Researcher: The target is a DUF721 domain-containing protein from the Parcubacteria group, possibly just one domain of it. The starting binder is a 63-residue minibinder.

Target sequence: MFQSLKHLLPATLSKYKIASATEATLICNAVNQKIEEILKNQATNTKAVYLKDGQIAIQSDSAMLIAELQTYRDAILEDLRRDFPKTQIKSIRFLIA

Starting binder: GPSRETLRRMLRLTLEDAEELQRERLAFARKAGDRELAEQFTRIYEKNVRELKEVYRERLAAV

What is the site like?

Modeller: It combines a helical stretch of the target, including A63, M64, A67, Q70 and T71, with a strand running from I92 to I96. Two binder helices lie against it. All the structures and binding effects here are computed, and experiments would be needed to confirm them.

Researcher: On the binder's second helix, R59 rests against the target's A67 and hydrogen-bonds to its backbone and to T71. Is the target predicted to be bound less tightly after R59->L?

Modeller: Yes, far less tightly. No reliable bound arrangement emerges. Leucine's side chain can make neither hydrogen bond, and its short, branched shape may also fit poorly against A67.

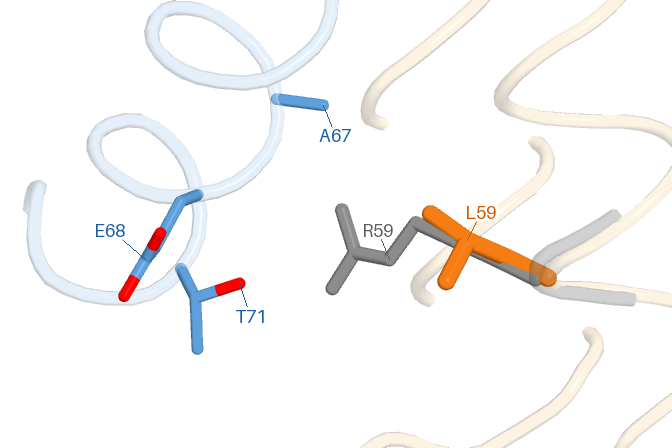
R59->L overlaid on the earlier design's pose near A67, E68 and T71, with the old side chain gray, the new one orange and target residues blue. These views use one predicted model apiece and draw its polar contacts as dashes; some don't hold up in repeat predictions, and the text doesn't count them.

Researcher: The binder's D17, on the first helix, lies against the target's R93. Can you tell me whether D17->E damages the modelled interface?

Modeller: No, binding likely holds about level. The longer glutamate forms a salt bridge with R93 and reaches L95, while the binder's Y56 gains a hydrogen bond to the target's Q70. These additions bring no clear benefit, so the starting sequence remains the best design so far.

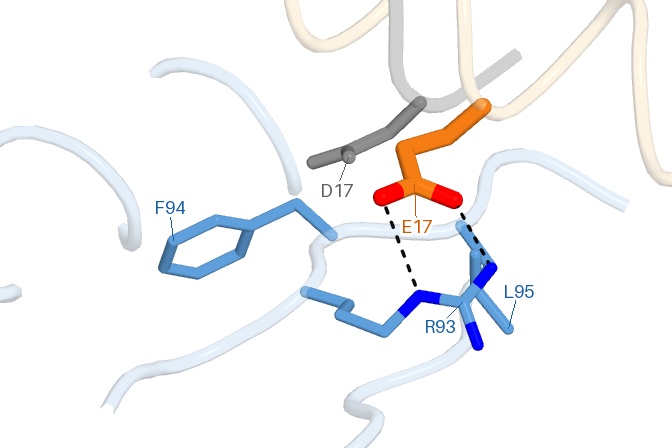
D17->E beside the target's R93, F94 and L95.

Researcher: L52, on the binder's second helix, nestles against the target's A63 and I96. What does L52->K do to the predicted strength of the complex?

Modeller: It weakens it greatly, and the binder's placement becomes uncertain. Those two target residues are nonpolar, so lysine probably brings a charge where nothing can compensate for its loss of water.

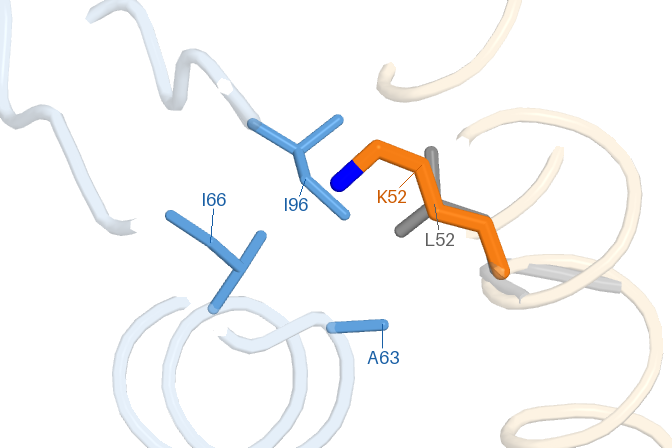
L52->K superposed on the earlier pose, with the target's A63, I66 and I96.

Researcher: Back to the binder's R59 and its bonds to A67 and T71. Is R59->S expected to make a better binder?

Modeller: No, a much worse one, without a dependable pose. Serine can hydrogen-bond, but it is probably too short to reach the target helix from here.

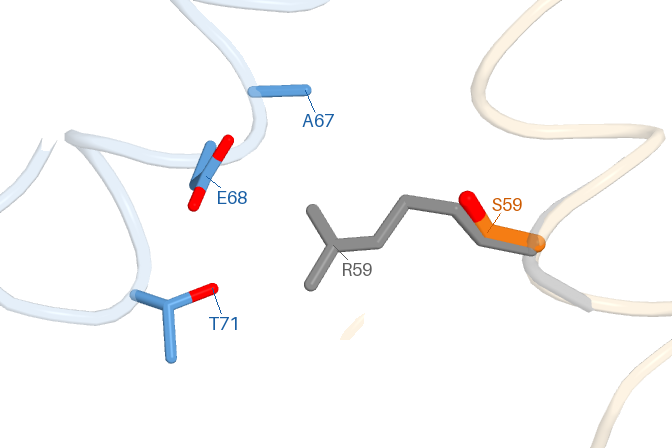
R59->S placed on the earlier pose, near the target's A67, E68 and T71.

Researcher: N48, on the binder's second helix, touches the target's I96 and hydrogen-bonds to its backbone. Will predicted binding be looser after N48->Q?

Modeller: Yes, much looser, and the mutant has no convincing docked position. Glutamine keeps the amide but adds a carbon, which suggests that the bond to the backbone needs asparagine's exact reach.

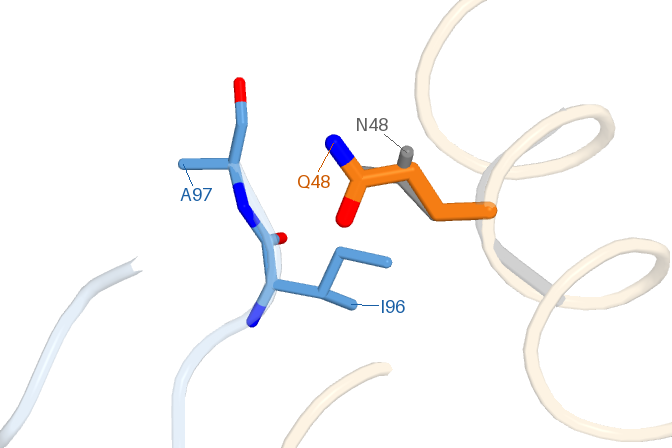
N48->Q overlaid on the earlier pose, beside the target's I96 and A97.

Researcher: Would R59->M, replacing the arginine that meets the target's A67 and T71, harm the computed interface?

Modeller: No, binding likely stays about the same, and the edit is not adopted. Methionine loses both hydrogen bonds but still lies against A67. In this design, a long, flexible, unbranched side chain seems to be enough, which would explain the contrast with leucine and serine.

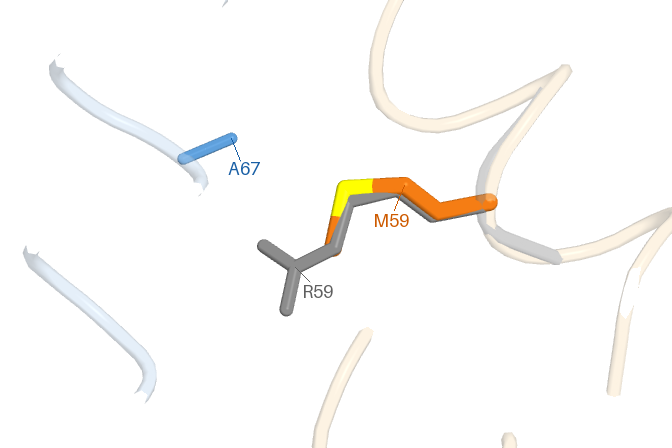
R59->M beside the target's A67, with the old binder superposed on the new pose.

Researcher: How does N48->D, at the binder residue bonded to the target's I96 backbone, affect the complex's predicted strength?

Modeller: It weakens it sharply, leaving no trustworthy pose. Aspartate matches asparagine in size but is negatively charged and lacks its hydrogen-bond donor. Taken with glutamine, this suggests that both length and amide chemistry matter.

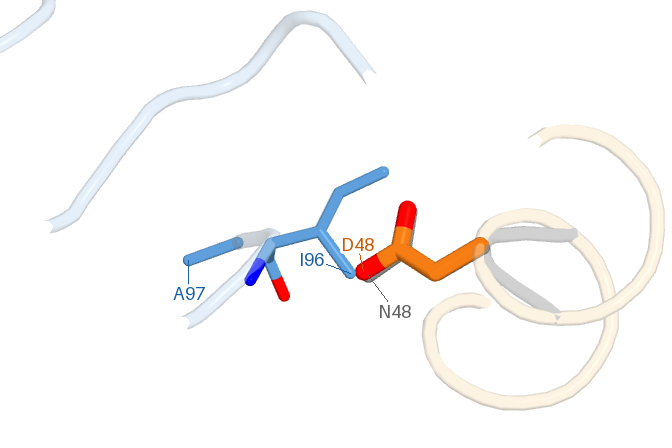
N48->D set on the earlier pose, with the target's I96 and A97.

Researcher: V55, on the binder's second helix, sits against the target's A63 and M64. Does V55->M make a better binder in the predictions?

Modeller: No, a worse one, and its position on the target is uncertain. Methionine is still nonpolar, but may be too long for the space between the helices.

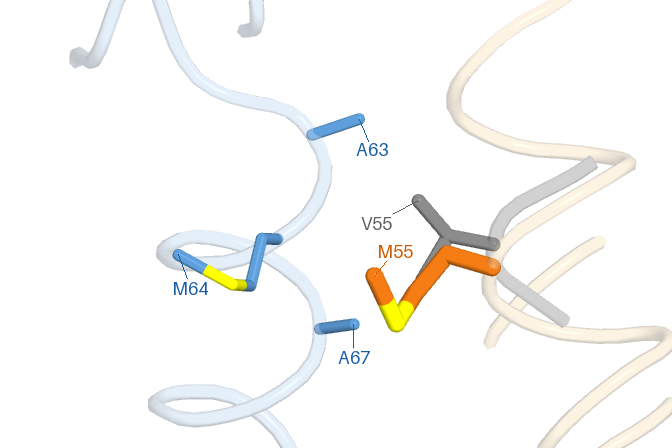
V55->M near the target's A63, M64 and A67.

Researcher: L21, on the binder's first helix, only grazes the target's R93, L95 and I96. Should we expect the target to be held less tightly after L21->N?

Modeller: No, far more tightly, by the prediction, and this mutant becomes the best design so far. N21 settles against L95, although the binder's E20 loses its salt bridge to R93. Perhaps a smaller, polar residue lets the helix sit better along the strand, but the contacts alone don't explain so large a gain.

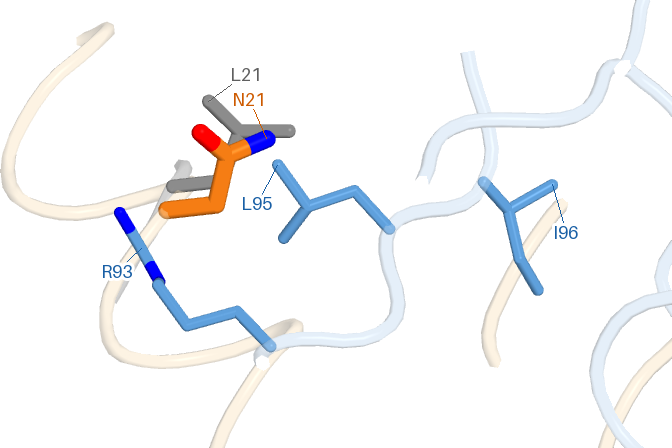
L21->N alongside the target's R93, L95 and I96.

Researcher: With N21 in place, can you say whether V55->A, at the contact with the target's A63 and M64, hurts the modelled interface?

Modeller: Yes, binding likely suffers. Alanine keeps the contact with M64 but loses A63. Since methionine also did worse, valine's intermediate size appears to suit this spot.

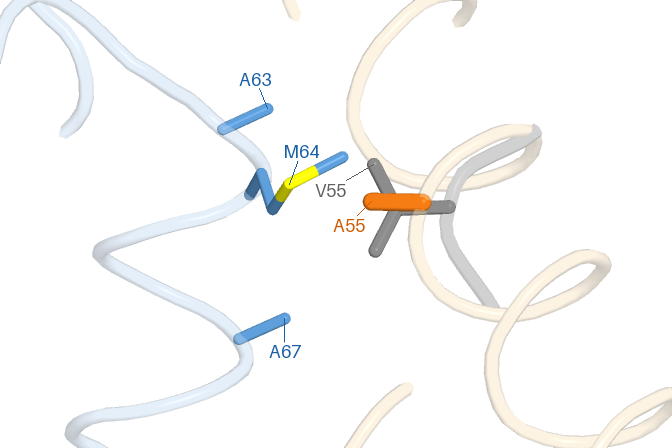
V55->A with the target's A63, M64 and A67.

Researcher: In the N21 design, R59 still hydrogen-bonds to the target's T71 and the backbone of A67. What is R59->L predicted to do to the complex here?

Modeller: Weaken it severely, again with no well-defined pose. As before, leucine probably offers neither the bonds nor a shape that makes up for them.

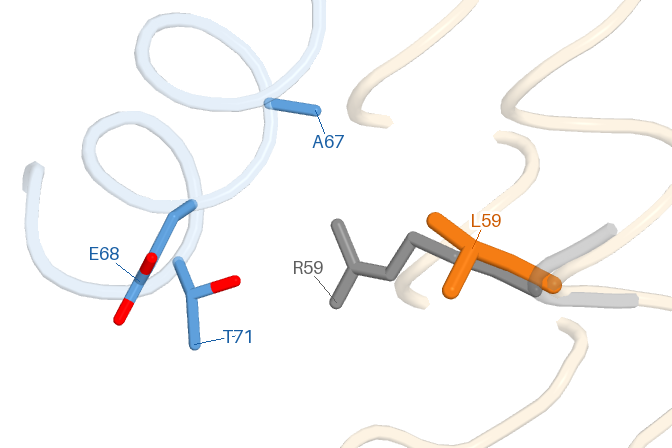
R59->L superposed on the earlier pose, beside the target's A67, E68 and T71.

Researcher: And does R59->M, replacing the residue that makes those same two bonds, improve the N21 design's expected binding?

Modeller: No, it makes it far worse. Methionine now only brushes A67. The contact that may have compensated for the lost bonds in the starting design is almost gone, so an edit tolerated in one sequence can be costly in a close relative.

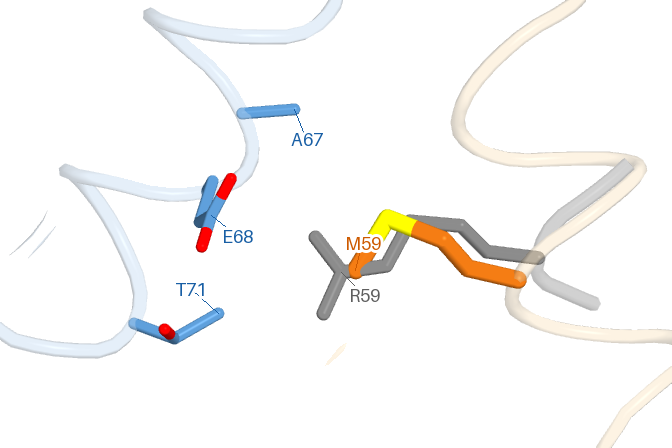
R59->M near the target's A67, E68 and T71.

Researcher: E20, on the binder's first helix, now has only a faint contact with the target's R93. Is the modelled grip looser after E20->S?

Modeller: No, tighter. This mutant, carrying N21 and S20, is now the best design so far. Serine hydrogen-bonds to R93. A short side chain that meets the arginine probably offers more than a long, charged one that has lost its salt bridge.

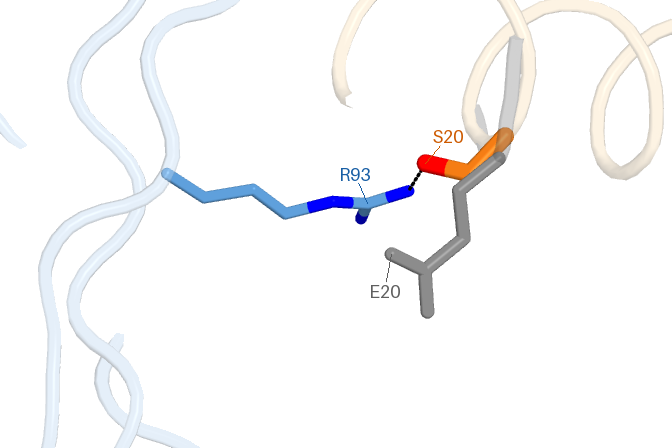
E20->S next to the target's R93.

Researcher: In this design, the binder's D17 lies against the target's R93 and also hydrogen-bonds to the backbone of F94. Would D17->E damage the predicted interface?

Modeller: Yes, binding likely suffers badly, and no reliable pose is found. The same edit was neutral in the starting design, where D17 had no bond to F94. With that bond present, the extra carbon probably carries the carboxylate out of position.

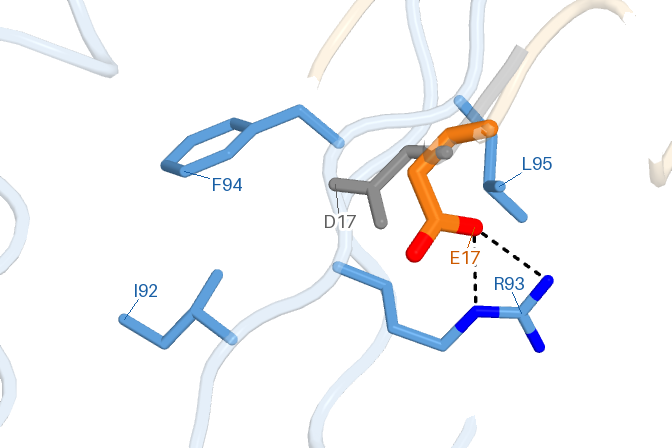
D17->E along the target's I92, R93, F94 and L95.

Researcher: The binder's V55 still meets the target's A63 and M64. What does V55->A do to computed binding with both N21 and S20 present?

Modeller: It weakens it. Alanine only skims A63, M64 and A67, again suggesting that a lone methyl group leaves this space underfilled.

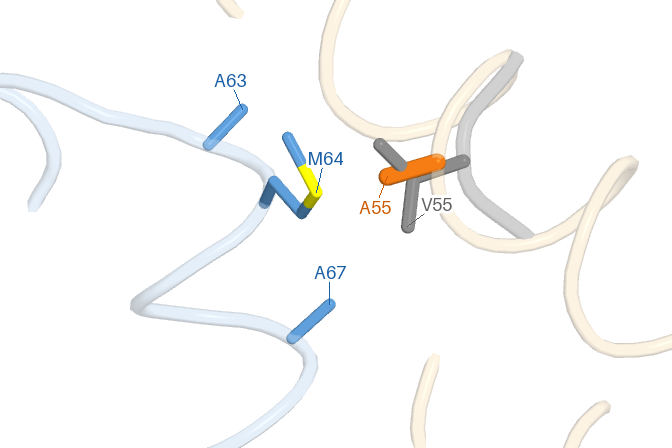
V55->A facing the target's A63, M64 and A67.

Researcher: R59 retains its bonds to the target's T71 and A67 backbone. Does R59->Y give a better predicted binder?

Modeller: No, a far worse one, with no settled placement. Tyrosine has length and a hydroxyl, but its rigid ring probably cannot follow the path of arginine's flexible chain.

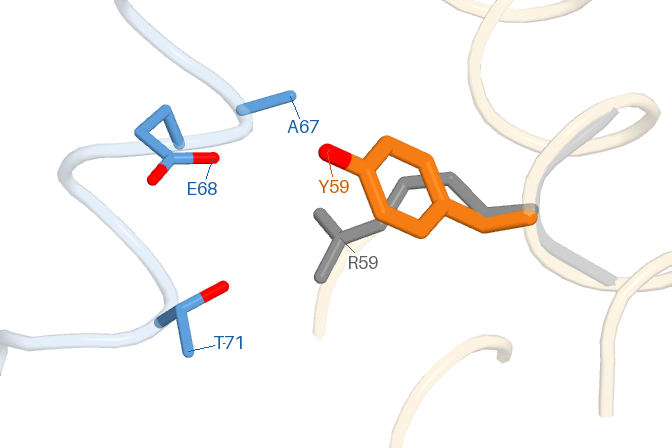
R59->Y overlaid on the earlier pose, with the target's A67, E68 and T71.

Researcher: The binder's L52 remains against the target's A63 and I96. Is the target expected to be bound less tightly after L52->Q?

Modeller: Yes, much less, and the pose becomes unreliable. Glutamine is uncharged, yet like lysine it fares badly. The likely problem goes beyond charge: this patch seems to need a nonpolar partner.

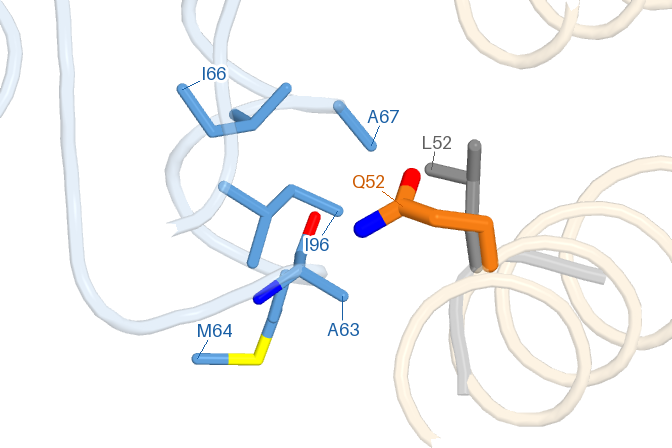
L52->Q placed on the earlier pose, among the target's A63, M64, I66, A67 and I96.

Researcher: M10, on the binder's first helix, leans on the target's Q70 and T71. Can you tell me whether M10->N harms the modelled interface?

Modeller: No, it likely benefits binding, and the edit is kept. N10 contacts only Q70, and the binder's R59 loses its hydrogen bond to T71. A small amide may suit this polar patch better than methionine, though the contacts don't account for the improvement.

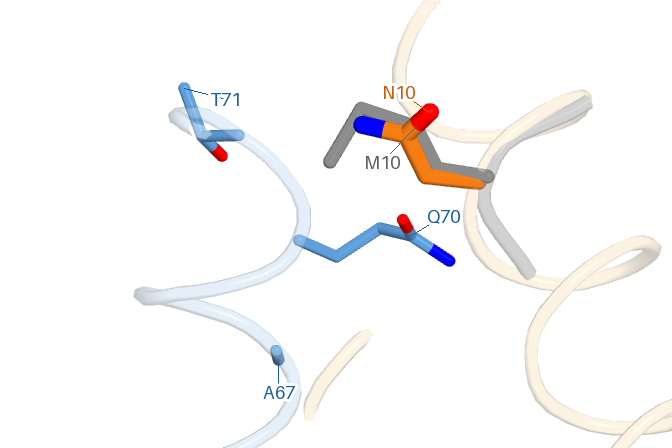
M10->N near the target's A67, Q70 and T71.

Researcher: Which design is best overall?

Modeller: The one with M10->N + E20->S + L21->N. It is predicted to bind far better than the start, and its interface is modelled with confidence.

Final binder: GPSRETLRRNLRLTLEDAESNQRERLAFARKAGDRELAEQFTRIYEKNVRELKEVYRERLAAV

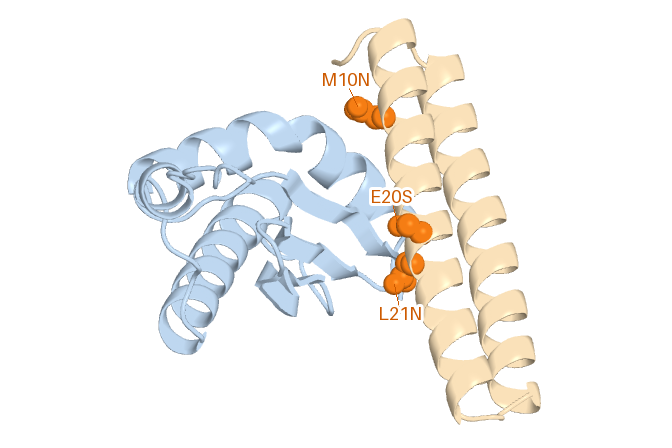
The whole final complex, with the target pale blue, the binder pale orange and side chains that differ from the start as orange spheres.

Researcher: So what does this target want from a binder?

Modeller: The predictions favor a closely fitted nonpolar center on the binder's second helix. L52 covers the target's A63 and I96, and V55 meets A63 and M64. Avoid polar residues at 52, and either shrinking or lengthening the valine. Y56 rests on A67, though it was never varied.

Along the target's strand, they favor short polar side chains. The binder's N48 bonds to the backbone of I96 and A97, and D17 to that of F94. Avoid lengthening either once those bonds are present, or making 48 acidic. S20 bonds to R93, and N21 lies against L95. The binder's unedited E24 also forms a salt bridge with R93 in the final model.

At the target's Q70, asparagine is favored over methionine at binder position 10, beside a hydrogen bond from T14. Arginine is the safest choice at 59: leucine, serine and tyrosine were all costly, and methionine was tolerated only in the starting design. R59 is not among the final model's main contacts, however, so its role there is uncertain. Throughout, the predictions favor side chains of the right reach and polarity for their current surroundings, and extra contacts alone do not ensure a gain.